# Mutation by mutation: a minibinder against monooxygenase YdhR

The target was the monooxygenase YdhR from Pseudomonadota.

Target sequence: MTFALLQVDFPFSGPWGQGLEGISHDLAADIASEPGLRWKIWTECQDQRVAGGLYLFESHAFAEKYLLKHSKRLADFGVQDLRAIIFDVNDALTAMTRGPI

Starting binder sequence: SKEFKKMMKEVYKLVKDAVEKGVPAKELAEYIMKDPKLVENFMDFAFQFGMQIWNEAKRGGGKSKEEKEMNKKVMKFAKEVNKEIKKLEEQQ

Predicted structure:
């Protein structure tokens, strides 16, 4: 059985880097306790004004439940035009390239 | 930073005043869009204020019922203004 990778991104104007860290500590702690989450990589691209994350979940079901909750939460933060895809993970190829699965 | 805190206060006041005066979201969006820096500041404000409200709800903050109600109105209005800004950008 393969893990599920949730890819999320959305238009974002800031704050960036340490500014984002400064306001996101409690959110990060909440995400760290998410059922079925192995890890999240927080992503930001200031030049293109996009933020998001890559999440490794133990299953598609965990990823789907989280996405529903988190998309509502992001909407409450004023986020619009959220994009999300839940991928299967190719375990063998990911292992060959040392992906953290 | 001191500059960031000042910006948050200024944008909060702008939005709160608009809520209290009943300014339509489209009208405030048009005002904001005249100044690219104000657009950036407003977007920074909207996300951080929404996050602040979420953080306070998780921790059980000590804000009054009246303050919590005003903050909800400000955030709801800010989200409406965001939608209007997006519409105006798409019309260009």

Every structure and outcome below reflects how a computer prediction saw the interface, and none was measured in an experiment.

## Step 1: M75H

With M75H, the binder was predicted to bind worse than the starting design. Met75, on the binder's fourth helix, had rested against the ring of target Phe77. The histidine variant could not be placed reliably on the target, so there were no new contacts to compare. Histidine is more polar and less flexible than methionine, which may have made it a poorer neighbor for that ring. The starting design remained the current lead.

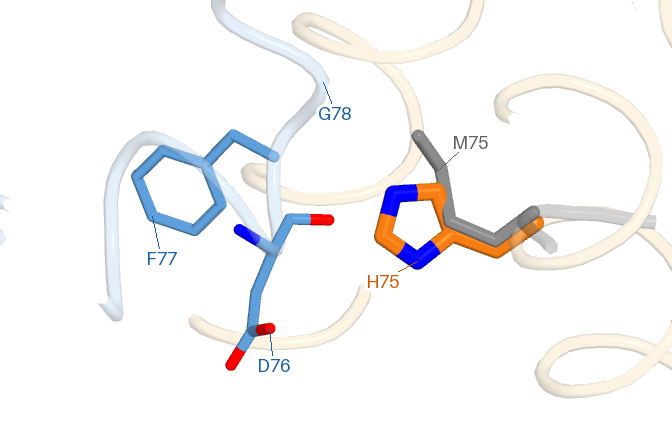
M75H beside target Asp76, Phe77 and Gly78, with the old side chain in gray, the new one in orange and target residues in blue. Dashes in these pictures mark polar contacts in a single prediction; the text counts only contacts that most of the models share.

## Step 2: M75R

M75R was also computed to be unfavorable. In place of the methionine's contact with target Phe77, the prediction offered no trustworthy binding arrangement. Arginine is flexible, but it is longer than methionine and ends in a charged group that is costly to shield from water. Any attraction to nearby target Asp76 apparently did not make up for that, and Met75 stayed.

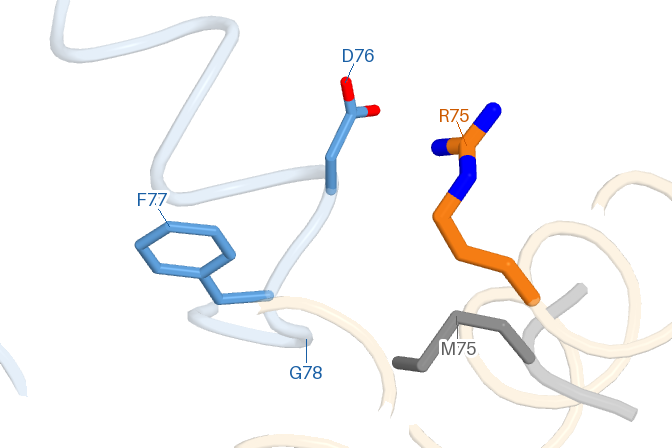
M75R shown with target Asp76, Phe77 and Gly78.

## Step 3: K58Q

Predicted binding was about the same after K58Q. Lys58, on the binder's third helix, had formed a salt bridge with target Asp30, whereas the neutral glutamine found no consistent partner. A hydrogen bond from binder Asn82 to the backbone of target Gly78 also disappeared.

Neither interaction seems to have been essential here. Salt bridges often contribute little overall when water can solvate both charges well. With no gain to show, the mutation was not carried forward.

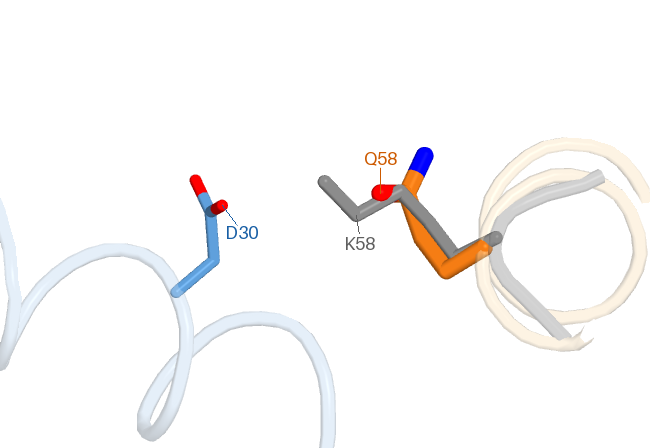
K58Q and target Asp30.

## Step 4: M75W

M75W was predicted to destabilize the complex severely. Where methionine had touched target Phe77, the tryptophan variant gave no dependable bound structure. Aromatic rings can pair well, but only with enough room and a suitable angle. The large, rigid indole probably could not fit where a slim methionine chain had, and the mutation was dropped.

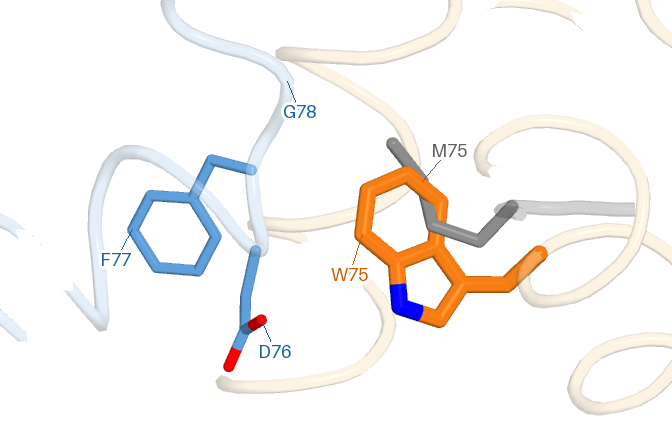
M75W next to target Asp76, Phe77 and Gly78.

## Step 5: Q48T

With Q48T, the design was predicted to bind better. Gln48, on the binder's third helix, had lain against target Pro15 and Ile23, while the shorter threonine contacted only Ile23.

Both target residues are nonpolar, so a compact side chain with a methyl group may have suited the patch better than a long one ending in a polar amide. Threonine also has less freedom of motion to lose on binding. Q48T became part of the current lead.

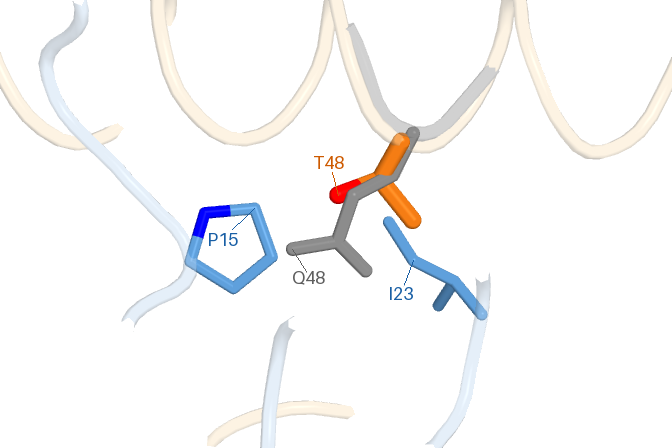
Q48T with target Pro15 and Ile23.

## Step 6: W54L

Predicted binding was far weaker with W54L. Trp54, on the binder's third helix, had spread across target Asp26, Leu27, Asp30, Arg73 and Phe77. The leucine variant had no well-defined position on the target.

Leucine preserves hydrophobicity but offers much less surface. The likely loss was the broad indole face, which can cover both nonpolar residues and the carbon portions of charged ones. The current lead kept Trp54.

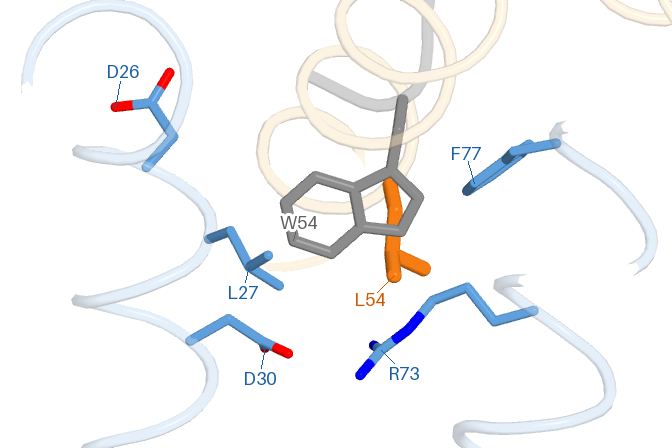
W54L among target Asp26, Leu27, Asp30, Arg73 and Phe77.

## Step 7: M75F

M75F was computed to be strongly unfavorable. The current lead had Met75 against target Phe77, but with phenylalanine there, no convincing complex emerged. Since phenylalanine is thoroughly nonpolar, polarity alone could not explain this position's sensitivity. Shape probably mattered too, as every ring tried here had fared worse than the pliable methionine, which was retained.

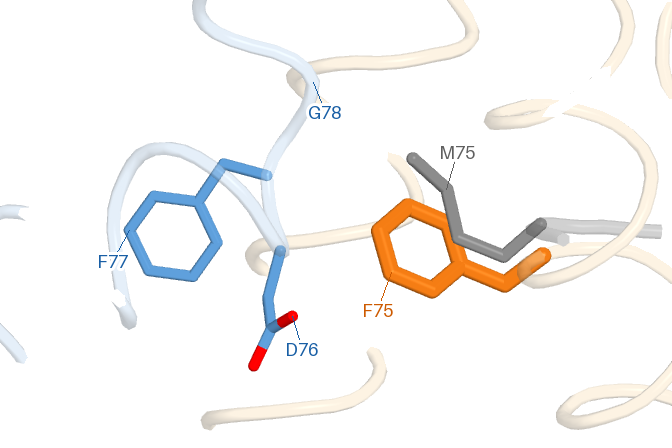
M75F alongside target Asp76, Phe77 and Gly78.

## Step 8: N55E

N55E was predicted to stabilize the complex. In the current lead, Asn55 on the third helix had contacted target Asp26 and made a hydrogen bond to the backbone of target Ile23. Glutamate kept the Asp26 contact, lost the hydrogen bond and brought two negative charges close together, which would ordinarily be a penalty.

Other contacts shifted as well. Binder Phe4 gained target Ile23, and binder Phe47 gained target Pro15 while losing Val79. Binder Asp44 lost its contact with target Gly14, and the salt bridge from binder Lys79 to target Asp76 disappeared. These changes did not clearly explain the gain, although glutamate's greater tendency to form helices may have helped. N55E joined Q48T in the current lead.

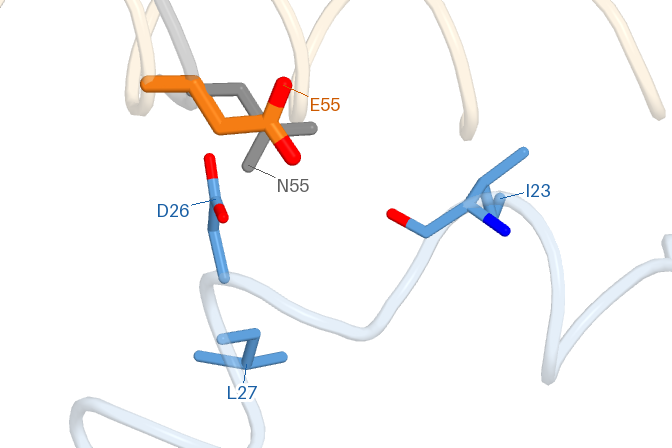
N55E with target Ile23, Asp26 and Leu27.

## Step 9: F47Y

F47Y made predicted binding weaker. Phe47, on the binder's third helix, had nestled among target Phe12, Pro15, Ile23 and Phe77. Tyrosine kept all of these except Pro15. Its added hydroxyl may have been awkward to accommodate among nonpolar residues in this particular arrangement of the interface. The mutation was not kept.

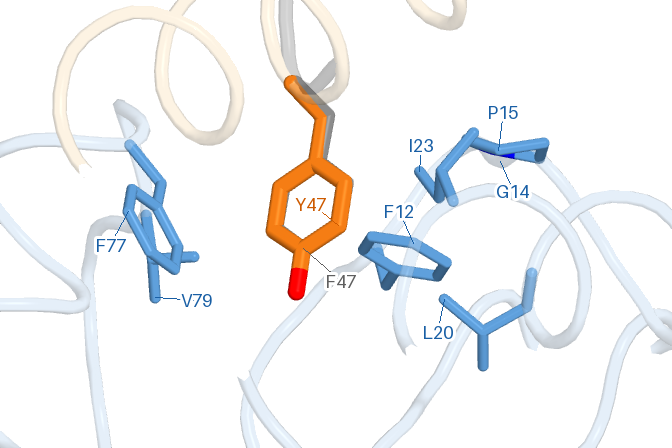
F47Y with surrounding target residues, including Phe12, Pro15, Ile23, Phe77 and Val79.

## Step 10: W54D

The W54D variant was predicted to bind far worse. Tryptophan's broad contact with target Asp26, Leu27, Asp30, Arg73 and Phe77 gave way to a complex too uncertain to interpret. Aspartate could have been repelled by the two target aspartates, but neutral leucine had also caused a large drop. Losing the big ring was the simplest explanation for both, and Trp54 stayed.

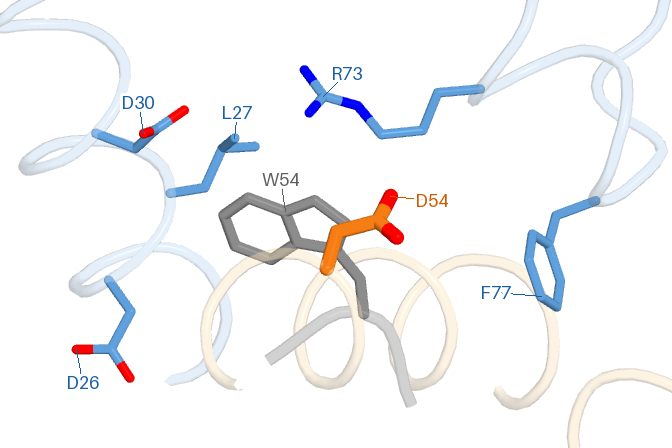
W54D shown with target Asp26, Leu27, Asp30, Arg73 and Phe77.

## Step 11: E55Q

E55Q left predicted binding essentially unchanged. Glutamine still lay against target Asp26, now without the pairing of like charges. Binder Phe47 traded target Pro15 for Val79, and binder Phe4 lost target Ile23. Binder Lys79 regained its salt bridge with target Asp76, and binder Asn82 its hydrogen bond to the backbone of target Gly78.

Removing an apparent repulsion thus brought no net benefit. Glutamate and glutamine are both longer than asparagine and more at home in a helix, so those shared traits may have mattered more than charge. The current lead retained Glu55.

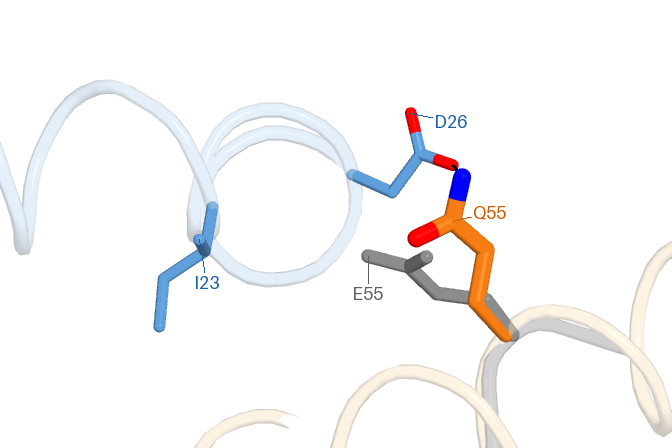
E55Q beside target Ile23 and Asp26.

## Step 12: M75R

M75R, now made alongside Q48T and N55E, was computed to be highly unfavorable. In this version of the binder, Met75 only grazed target Asp76, Phe77 and Gly78, yet the arginine variant again could not be positioned with any certainty.

Such light contact did not account for so large a drop. Methionine may have occupied a space too tight for a bulky charged group, or helped support the binder's own helices. It was left in place.

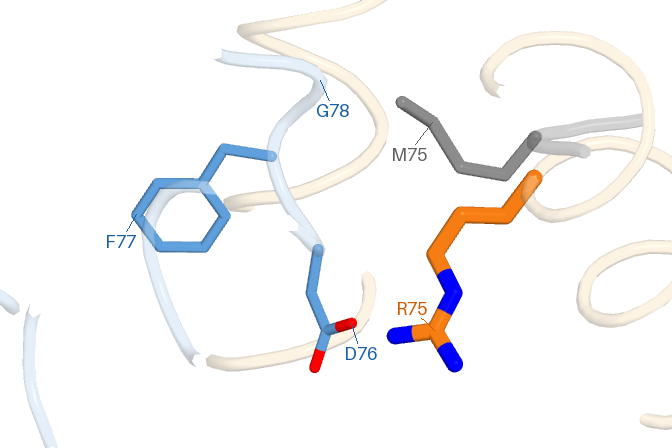
M75R near target Asp76, Phe77 and Gly78.

## Step 13: M51W

Predicted binding became much weaker with M51W. Met51 sat on the binder's third helix between Phe47 and Trp54, about a turn from each, and touched target Ile23, Ser24, Leu27 and Phe77. No reliable bound arrangement was found with tryptophan. In such a closely surrounded position, the indole probably demanded more room than was available, and the mutation was discarded.

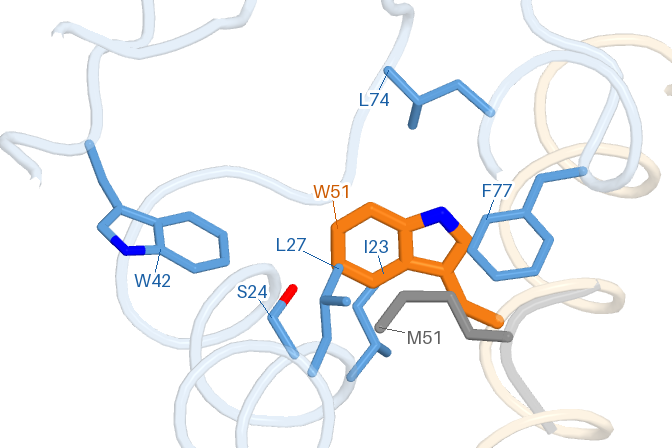
M51W among target Ile23, Ser24, Leu27, Trp42, Leu74 and Phe77.

## Step 14: M51F

M51F was likewise predicted to destabilize the complex greatly. Methionine had fitted against target Ile23, Ser24, Leu27 and Phe77, whereas the phenylalanine variant yielded no credible placement. That the smaller ring also fared so poorly suggested a need for a narrow chain able to bend between its neighbors. Met51 remained in the current lead.

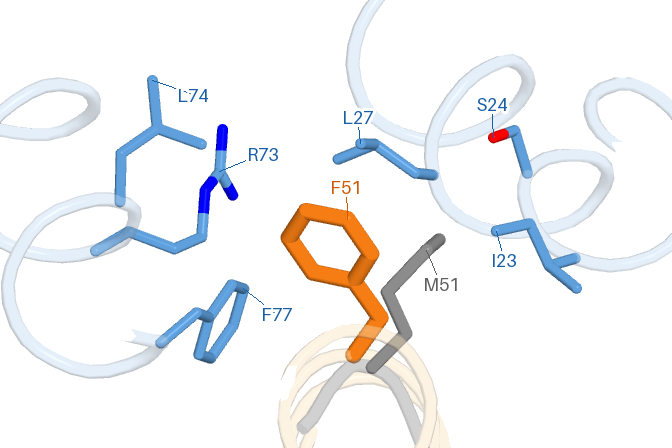
M51F with target Ile23, Ser24, Leu27, Arg73, Leu74 and Phe77.

## Step 15: D44Q

Predicted binding became much stronger with D44Q. Asp44, on the binder's third helix, had contacted only target Pro15. Glutamine lay along both Gly14 and Pro15 in that target loop and formed a hydrogen bond to the backbone of Ser13. Elsewhere, binder Phe4 gained target Pro15, and binder Phe47 exchanged target Pro15 for Val79. Binder Lys79 left target Gly78 and recovered its salt bridge with Asp76.

Glutamine reaches farther than aspartate, can donate hydrogen bonds as well as accept them, and carries no charge to bury. Those features plausibly suited the loop's accessible backbone, though the other shifts may have contributed. D44Q was added to the current lead.

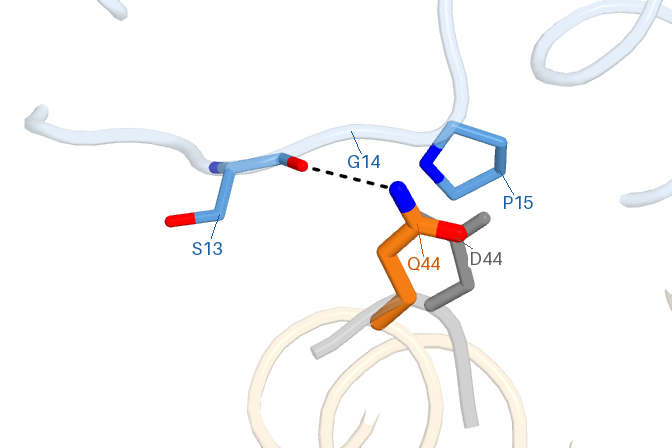
D44Q alongside target Ser13, Gly14 and Pro15.

## Step 16: F47Y

With Gln44 present, F47Y was computed to be roughly neutral. Phenylalanine and tyrosine both contacted target Phe12, Ile23, Phe77 and Val79. In step 9 the same mutation had cost a contact with target Pro15, but here Phe47 had no such contact to lose. Tolerance of the hydroxyl therefore seemed to depend on how the surrounding interface was arranged. Tyrosine offered no advantage, so Phe47 stayed.

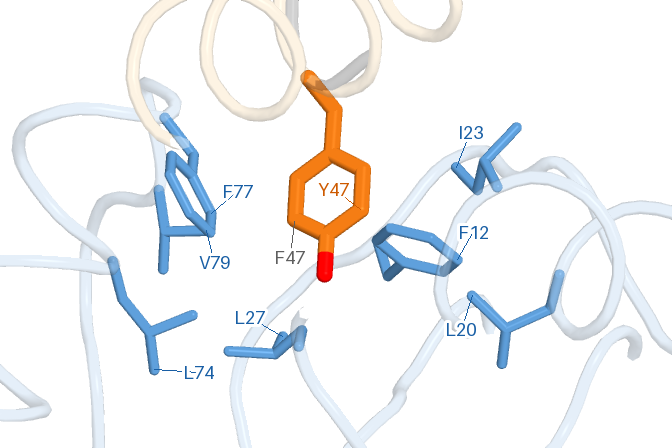
F47Y among target Phe12, Leu20, Ile23, Leu27, Leu74, Phe77 and Val79.

## Step 17: E40D

The E40D variant was predicted to bind about as well as the current lead. Glu40, on the binder's third helix, had only brushed target Ser13, while aspartate formed a salt bridge with target Arg49. The new pairing may have been offset by the cost of shedding water or by aspartate's lower helix propensity. The mutation was not carried forward.

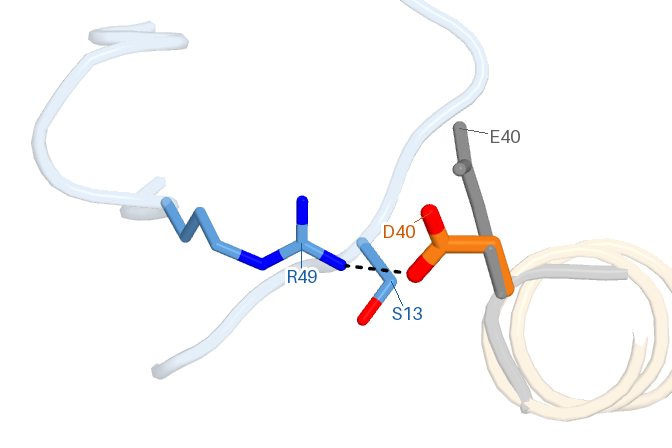
E40D with target Ser13 and Arg49.

## The final design

The best design overall carried D44Q, Q48T and N55E, and was predicted to bind far better than the starting design, with a confidently modelled interface.

Final binder sequence: SKEFKKMMKEVYKLVKDAVEKGVPAKELAEYIMKDPKLVENFMQFAFTFGMQIWEEAKRGGGKSKEEKEMNKKVMKFAKEVNKEIKKLEEQQ

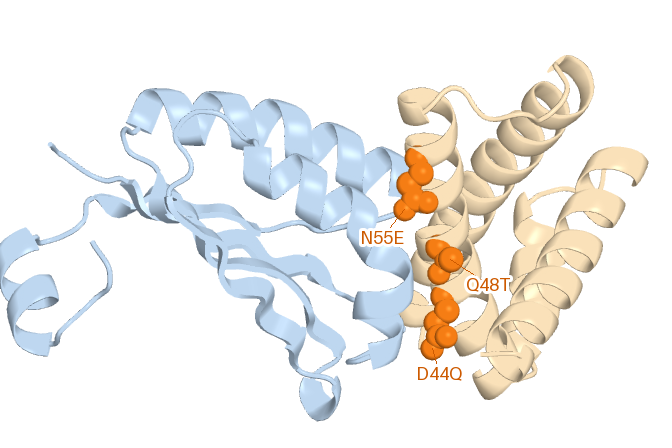
The whole final complex, with the target in pale blue, the binder in pale orange and the side chains from D44Q, Q48T and N55E as orange spheres.

## What YdhR wants from a binder

The predictions favored a hydrophobic stripe of binder Phe47, Met51 and Trp54 on the third helix, covering a target patch built around Phe12, Ile23, Leu27 and Phe77. Binder position 54 did best with a broad aromatic ring, and position 51 with a slim, flexible chain. At position 47, phenylalanine was the safer choice, since tyrosine at best matched it. Binder Met75 met target Phe77 from the fourth helix and was preferred to every replacement tried, even when its contact was light.

Around that core, the predictions favored glutamine at binder position 44 to reach the backbone of target Ser13, a compact threonine at 48 against target Ile23, and glutamate or glutamine at 55 beside target Asp26. Binder Lys58, Lys79 and Lys86 paired with target Asp30, Asp76 and Asp81, respectively, but removing the salt bridge at 58 or adding one at 40 made little computed difference.

The changes to avoid, by these predictions, were shrinking binder Trp54, putting an aromatic ring at position 51, and placing a ring or a positive charge at position 75.